How do you grip a protein surface that mixes exposed aromatic rings with charges of both signs? Our site offers a short helix carrying tyrosines, an aspartate and arginines, flanked by loops and strands. A binder has to cover the rings while keeping the polar groups beside them satisfied.

The target is 2-amino-4-hydroxy-6-hydroxymethyldihydropteridine pyrophosphokinase from Lentisphaera, an enzyme of folate synthesis, and our binder is an antibody Fv. All structures and outcomes here are computed rather than measured, so real binding may differ.

Here is the target: MKTAYVAIGSNIDPFDSVSAALVDLENEFKITAVSKFYLNGAVGTSEGQHEFLNGVVRFETDLDPYDLKYRVLRSIEQRFGRQDGEHKHDERKLDLDLILYGSLVVTTEHIQLPHPEILTRDFVYVPLLEIVPGLVHPQEGLLLADLVDGEARKMQAYKMGKSHYKN

And here is the starting antibody: VH: EVQLVESGGGLVQPGGSLRLSCAASGFTISDVIMHWVRQAPGKGLEWVASIAPDIDYTYYADSVKGRFTISADTSKNTAYLQMNSLRAEDTAVYYCARENLSEGLYGYFDYWGQGTLVTVSS VL: DIQMTQSPSSLSASVGDRVTITCRASQSINNYLAWYQQKPGKAPKLLIYSATSLQSGVPSRFSGSRSGTDFTLTISSLQPEDFATYYCQQGKYSSSSRYTFGQGTKVEIK

Computed backbone of the complex, before any changes:
């Protein structure tokens, strides 16, 4: 058993998409923590149209990082309209990224753990620190809170608890 | 050019041990998942064991758990299968095979060695 | 455990024939299905991955298709070099057996 952390992101029907992803993840794993989910709008990227909803989930697993990535996370993403239609690129209703896997440190072209965005993106480190305030970054060997000691954006937060996806 | 060359097969008595080697060239074994797949004479293919060297994970078929150990030496670009407590039903040609870690190819064996015969007989 | 039931066990065909081989999974495996060709005394060779995708260097006369848990390998016009044994293989993790092969289909010259 290893503790895995997955970053969840969506900018298309984001509340429904995140809620469905949490149900799918609970069907596969024992979820042990769910962060609040944060709206972070990129006003101006599409004339202020598509806000992202971001959060982090923690669960226990016997699966290795590649089975998690390819057989579970990609499979869940595919159910939300990946590769729809003939458009030049597919719109993604759901992104599921493995960001931590126990204390594993791997940097290859195939997998990066810890995920580099833990150190650079507030929509990753804010929800992560919410569920693990005392996290020691496995590669840096320092408290994550000290490594990201900068002002995160003020983002509206939503609780996506068990009552949202039990039924 | 990708090549996989198995060695170490031979005749062994029941309860004996044997170590197979799979020397890889044309790629780095820590970039892929390495497998052993066996085929009993006149029979089909059976997956035996896998190793993902970069994350240090190993997997075994139930038929070999506790008896076989897969390992890798990345400095020699070589995978190994240590086979202990051998039984007559372990008699087979043993292939090493590669599983690519790229999206779309995960779960499949894109390159195979020529195989090495293991015969377990008293 | 996922069982892969392959049919027929053998078939006889002539050069130029259309050949169809089927494989049924005992449960959903999504598109995690591969087809291999094996000639006598040789290792298997990957033909089709992800149920329908042709491996690089494989002739276009080979194709794969899926309907639910039923998978089909088709050879549109059999060539002399295609007389071999063909195996399907599931690659979806679901239990203690990560990879399961069908029992094989021997394609013989008529």
């Amino acid at each position: 058993m290893k503790t895995a952390y997955v970053a969840i992101g969506s900018n298309i029907d984001p509340f429904d998409s995140v809620s469905a992803a949490l149900v799918d993840l609970e069907n596969e794993f024992k979820i042990t923590a769910v962060s609040k989910f944060y709206l972070n709008g990129a006003v101006g990227t599409s004339e202020g149209q598509h806000e992202f909803l971001n959060g982090v989930v923690r669960f226990e697993t016997d699966l290795d990082p590649y089975d998690l990535k390819y057989r579970v996370l990609r499979s869940i993403e595919q159910r939300f309209g990946r590769q729809d239609g003939e458009h030049k690129h597919d719109e993604r209703k759901l992104d599921l990224d493995l960001i931590l896997y126990g204390s594993l440190v791997v940097t290859t072209e195939h997998i990066q753990l810890p995920h580099p965005e833990i150190l650079t993106r507030d929509f990753v480190y804010v929800p992560l620190l919410e569920i693990v305030p005392g996290l020691v970054h496995p590669q840096e060997g320092l408290l994550l809170a000290d490594l990201v000691d900068g002002e995160a954006r003020k983002m509206q937060a939503y609780k996506m608890g068990k009552s949202h996806y039990k039924n | 050019e990708v090549q996989l060359v198995e060695s170490g097969g031979g005749l062994v008595q029941p309860g004996g041990s044997l170590r197979l080697s799979c020397a890889a060239s044309g790629f780095t074994i820590s970039d892929v998942i390495m497998h052993w797949v066996r085929q009993a004479p006149g029979k089909g293919l059976e997956w035996v064991a896998s190793i993902a060297p970069d994350i240090d994970y190993t997997y075994y078929a139930d038929s070999v758990k506790g008896r076989f150990t897969i390992s890798a030496d990345t400095s020699k670009n070589t995978a190994y299968l240590q086979m202990n407590s051998l039984r007559a039903e372990d008699t087979a040609v043993y292939y090493c095979a590669r599983e690519n870690l790229s999206e779309g190819l995960y779960g499949y064996f894109d390159y195979w060695g020529q195989g090495t015969l293991v015969t377990v007989s008293s | 455990d996922i069982q892969m039931t392959q049919s027929p066990s053998s078939l006889s065909a002539s050069v130029g024939d259309r050949v169809t081989i089927t494989c049924r999974a005992s449960q959903s495996i999504n598109n995690y299905l591969a087809w291999y060709q094996q000639k006598p005394g040789k290792a298997p060779k990957l033909l089709i991955y992800s149920a329908t995708s042709l491996q690089s260097g494989v002739p276009s006369r080979f194709s794969g298709s899926r309907s639910g848990t039923d998978f089909t390998l088709t050879i549109s016009s059999l060539q002399p070099e295609d007389f071999a044994t063909y195996y399907c293989q599931q690659g979806k993790y679901s239990s203690s057996s990560r990879y399961t092969f069908g029992q094989g289909t021997k394609v013989e010259i008529k």

Numbering runs sequentially along each chain. I always label antibody residues heavy or light, so any other residue is the target's. At the outset, heavy CDR-H2 lies against Asp64, Pro65 and Tyr66, heavy CDR-H3 covers the helix from Tyr66 to Arg74, and the light chain meets Leu63, Asp67, Tyr70 and Arg71. Each round is compared with the incumbent, the best design so far.

We begin in CDR-H3 with heavy L101N, and predicted binding appears diminished. The leucine packs against Tyr66 and His110, while its backbone hydrogen-bonds to Tyr70. Asparagine only grazes Ser75, and the antibody shifts, with heavy Asp54 leaving Tyr66 for a salt bridge to Arg74. A polar amide is probably a poor substitute for hydrocarbon against those rings.

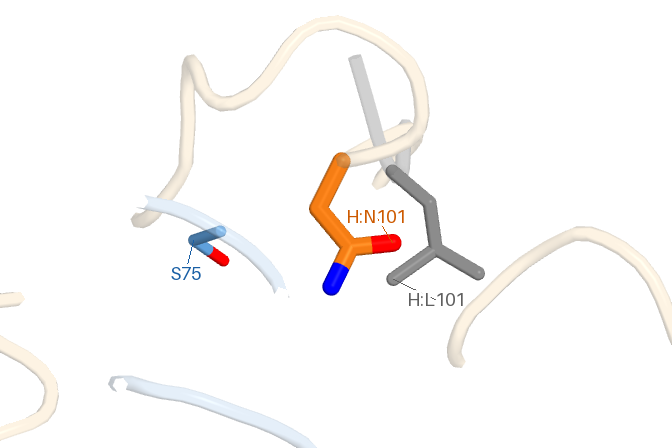
Heavy L101N near Ser75, with the old binder laid onto the new pose; in these close-ups old side chains are gray, new ones orange and target residues blue. Only one of the repeated predictions is pictured each time, with dashes for its possible hydrogen bonds; only those that persist from model to model count as bonds in the text.

Next comes heavy L101V, which is computed to be far worse than the incumbent. There is no reliable pose from which to read new contacts. Valine is hydrophobic but shorter and branched nearer the backbone, so leucine's fit against Tyr66 and His110 may depend on shape too.

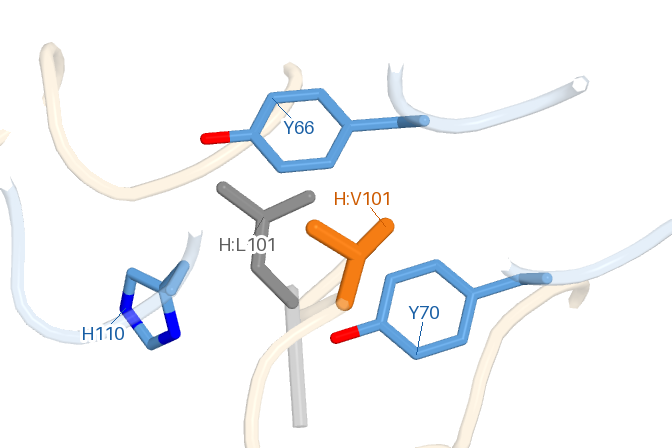
Heavy L101V laid onto the earlier pose, beside Tyr66, Tyr70 and His110.

Round three combines heavy L101N, heavy S102L and light R98Q, and the predicted change is a large decrease in binding. Again the placement is uncertain. Besides the leucine, we give up heavy Ser102, which brushes Tyr70, and light Arg98, which pairs with Asp67 but sits near the like charge of Arg71. We cannot divide the blame, although heavy L101N already hurts alone.

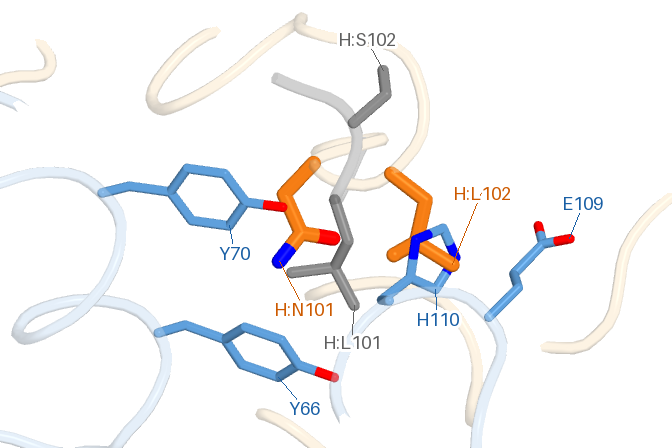
Heavy L101N and S102L laid onto the earlier pose, with Tyr66, Tyr70, Glu109 and His110.

For heavy Y59E, in CDR-H2, we'd expect stronger binding than the incumbent's. The tyrosine packs on Asp64 and hydrogen-bonds to it, whereas glutamate finds no stable partner. Heavy Tyr106 gains a backbone hydrogen bond to Arg71, but those from heavy Asp31 to His110 and light Tyr32 to Tyr70 disappear. The contacts don't really explain the gain. This variant becomes the incumbent.

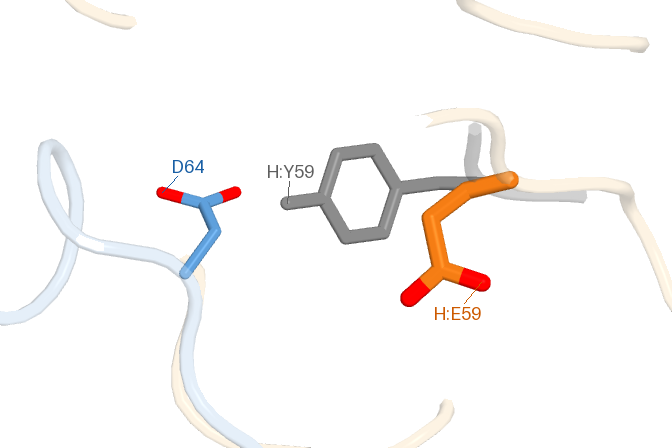
Heavy Y59E and the target's Asp64.

With heavy I33K, in CDR-H1, the modelled strength of binding grows. Isoleucine makes no lasting contact, but lysine reaches both Asp64 and Asp67 with salt bridges. Light Arg98 lets go of those aspartates, and light Lys92 picks up Asp67. A long, positive side chain plausibly suits this acidic patch, and we carry it forward.

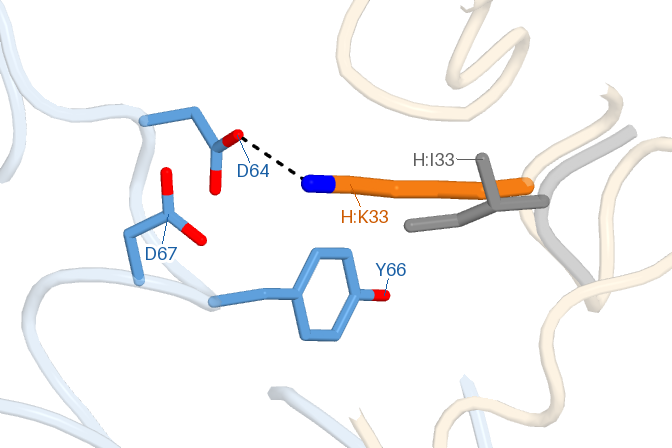
Heavy I33K with Asp64, Tyr66 and Asp67.

In the presence of light Y32A, in CDR-L1, predicted binding appears greatly diminished. The tyrosine lies against Arg71, alanine no longer holds the target, and light Lys92 also stops packing on Asp67. An aromatic face is a good partner for arginine's flat, charged end, and a methyl group presumably cannot replace it.

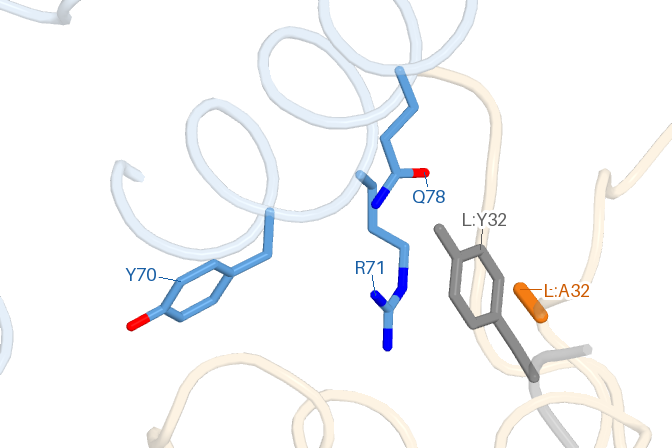
Light Y32A with Tyr70, Arg71 and Gln78.

Round seven returns to heavy L101N, now on the updated incumbent, and it is computed to be far worse. The leucine was still packed on Tyr66 and His110, and with asparagine no trustworthy pose emerges. The gains elsewhere apparently do not make it dispensable.

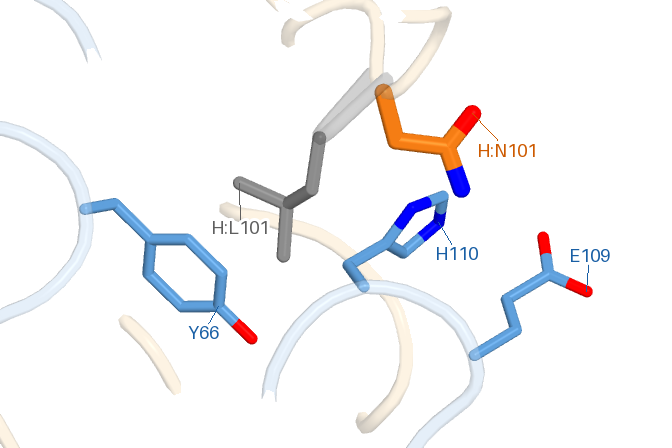
Heavy L101N laid onto the earlier pose, near Tyr66, Glu109 and His110.

Now take heavy Y57F, heavy E59Y and light S95P together: the prediction is an increase in binding. Heavy Tyr57 was packing only on Asp64, and phenylalanine adds Pro65 and Tyr101, both reasonable partners for a nonpolar ring. The restored heavy Tyr59 regains its packing and hydrogen bond with Asp64. In CDR-L3, proline gives up serine's contact with Leu63, while light Tyr93 settles on Leu63 and Arg71, and light Arg98 takes Asp67 back from light Lys92.

All three substitutions enter the incumbent, and none can claim the credit alone. Notice that heavy position 59 has now changed in both directions in improving rounds, so its preference is unsettled.

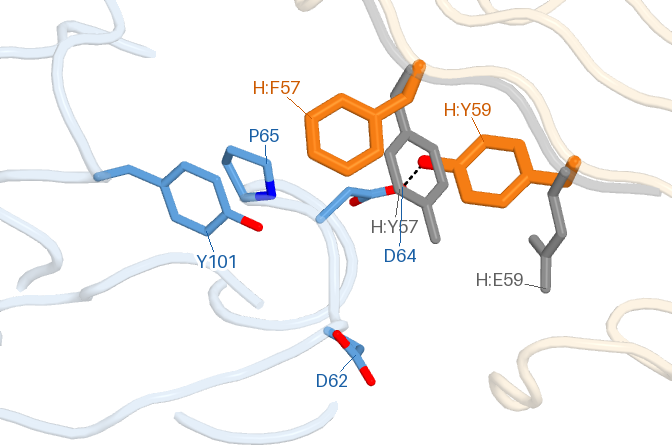
Heavy Y57F and E59Y with Asp62, Asp64, Pro65 and Tyr101.

For heavy L101V on this background, we'd expect much weaker binding than the incumbent's. This time we can see valine packing on Tyr66 and His110, but the backbone hydrogen bond to Tyr70 is gone, as is the one from heavy Tyr106 to Arg71. My inference is that leucine's shape also helps seat the loop against the helix.

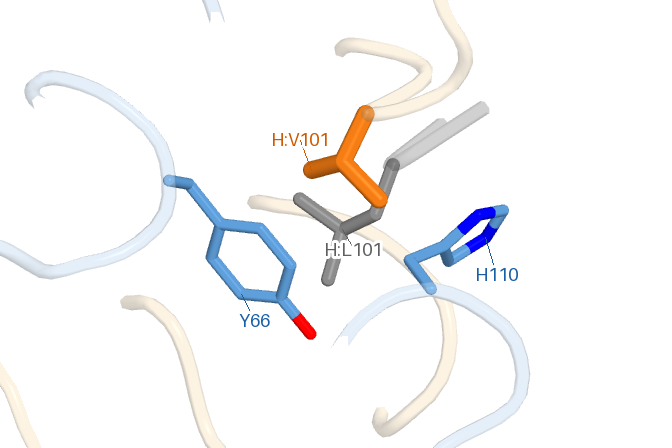
Heavy L101V beside Tyr66 and His110.

With light Y93K, the modelled strength of binding persists about unchanged. Tyrosine hydrogen-bonds to Glu28 and packs on Leu63, Arg71 and Val72. Lysine trades all that for a salt bridge to Asp67, and heavy Tyr106 loses its packing on Arg71. The exchange seems roughly even, and the incumbent stays.

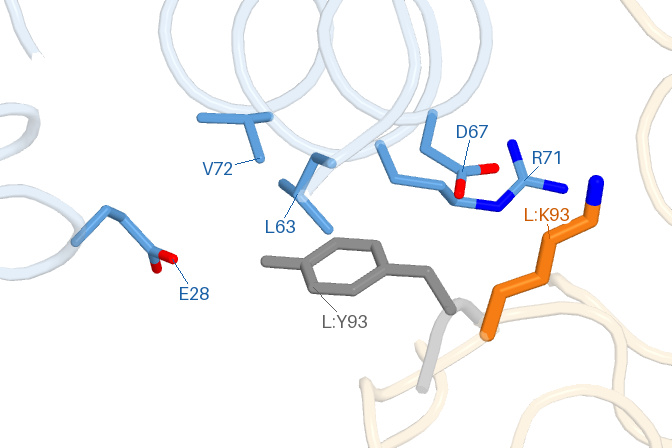
Light Y93K with Glu28, Leu63, Asp67, Arg71 and Val72.

In the presence of heavy S102D, predicted binding appears essentially unaffected. Serine only skims Tyr70 and His110. Aspartate hydrogen-bonds to His110 but brings its negative charge close to Glu109, and those effects may cancel. We keep the serine.

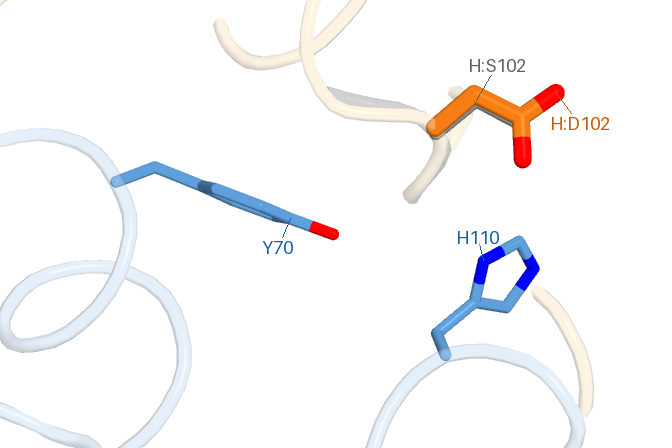
Heavy S102D near Tyr70 and His110.

Round twelve joins heavy F57H, heavy L101W and light Y32L, and the computed result is far worse than the incumbent. Histidine keeps Asp64 and hydrogen-bonds to the backbone of Asp62, but drops Pro65 and Tyr101. Tryptophan packs on Tyr66 and Tyr70, losing His110 and the backbone hydrogen bond. The new light-chain leucine fails to hold Arg71. Any of these could contribute, though the two latter positions have already proved sensitive alone.

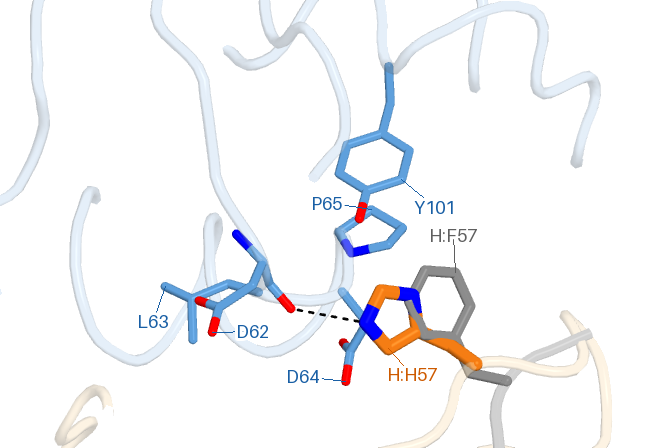
Heavy F57H with Asp62, Leu63, Asp64, Pro65 and Tyr101.

For heavy Y106V, in CDR-H3, the prediction is a large decrease in binding. This tyrosine spans Tyr66, Asp67, Tyr70 and Arg71, hydrogen-bonding to Asp67's side chain and backbone and, through its own backbone, to Arg71. Valine retains only the packing on Tyr70. Heavy Leu101 also loses its bond to Tyr70, and heavy Glu99 ends up near the like charge of Asp67. The helix seems to call for both a broad ring and a polar tip.

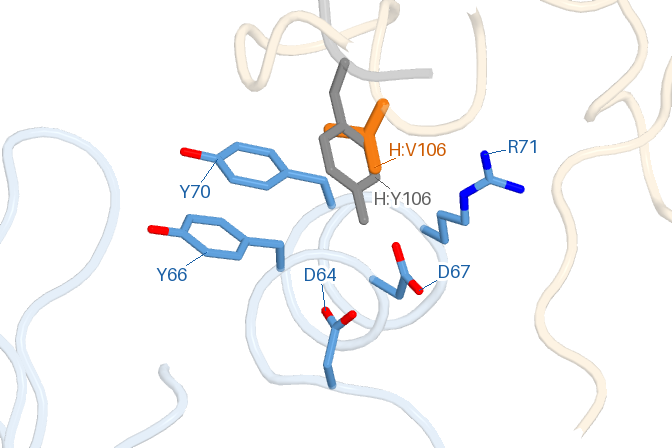
Heavy Y106V with Asp64, Tyr66, Asp67, Tyr70 and Arg71.

For heavy D31F, heavy Y106S and light Y93Q together, we'd expect weaker binding than the incumbent's. The pose moves. Where aspartate hardly reached His110, phenylalanine packs on Tyr66, Tyr70 and His110. Serine keeps only Arg71 of its predecessor's partners, and glutamine stays on Leu63 and bonds to Asp67 while giving up Glu28, Arg71 and Val72. The new ring may partly offset the loss of heavy Tyr106, but this combination cannot establish that.

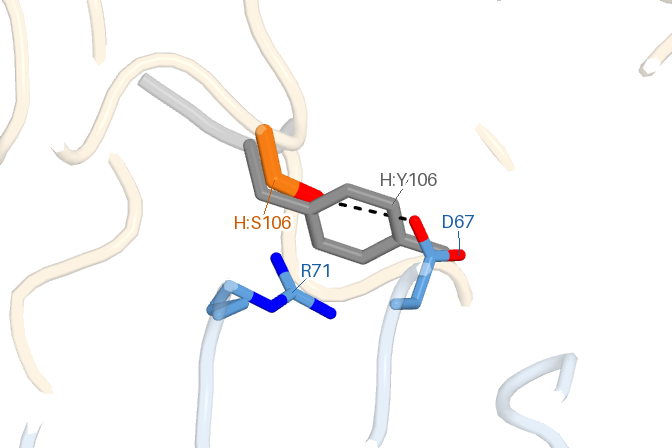
Heavy Y106S with Asp67 and Arg71, the old binder laid onto the new pose.

The best design overall is therefore the one from round eight, carrying heavy I33K, heavy Y57F and light S95P. Its interface is confidently modelled, and it is predicted to bind far better than the starting antibody.

Here is its sequence: VH: EVQLVESGGGLVQPGGSLRLSCAASGFTISDVKMHWVRQAPGKGLEWVASIAPDIDFTYYADSVKGRFTISADTSKNTAYLQMNSLRAEDTAVYYCARENLSEGLYGYFDYWGQGTLVTVSS VL: DIQMTQSPSSLSASVGDRVTITCRASQSINNYLAWYQQKPGKAPKLLIYSATSLQSGVPSRFSGSRSGTDFTLTISSLQPEDFATYYCQQGKYSPSSRYTFGQGTKVEIK

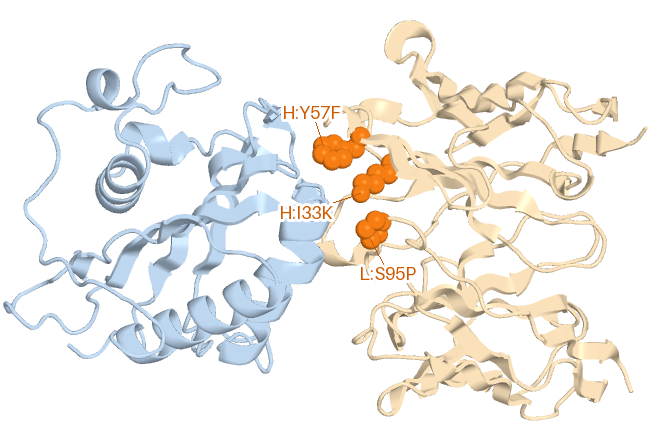
The final complex, with the target pale blue, the binder pale orange and side chains that differ from the start as orange spheres.

So what does this target want? The predictions favor leucine at heavy 101 against Tyr66 and His110, tyrosine at heavy 106 along the helix, and tyrosine at light 32 against Arg71. They also favor positive charge facing the aspartates, with heavy Lys33 finally pairing with Asp64 and light Arg98 with Asp67. Around that core, heavy Asp54, Ile55 and Phe57 cover the stretch from Asp64 to Tyr66, and heavy Glu103 pairs with Arg74, though their individual worth is untested.

There appears to be some freedom at heavy 59, heavy 102 and light 93. What the predictions tell us to avoid is shortening heavy Leu101 or making it polar, and replacing the rings at heavy 106 and light 32 with small side chains.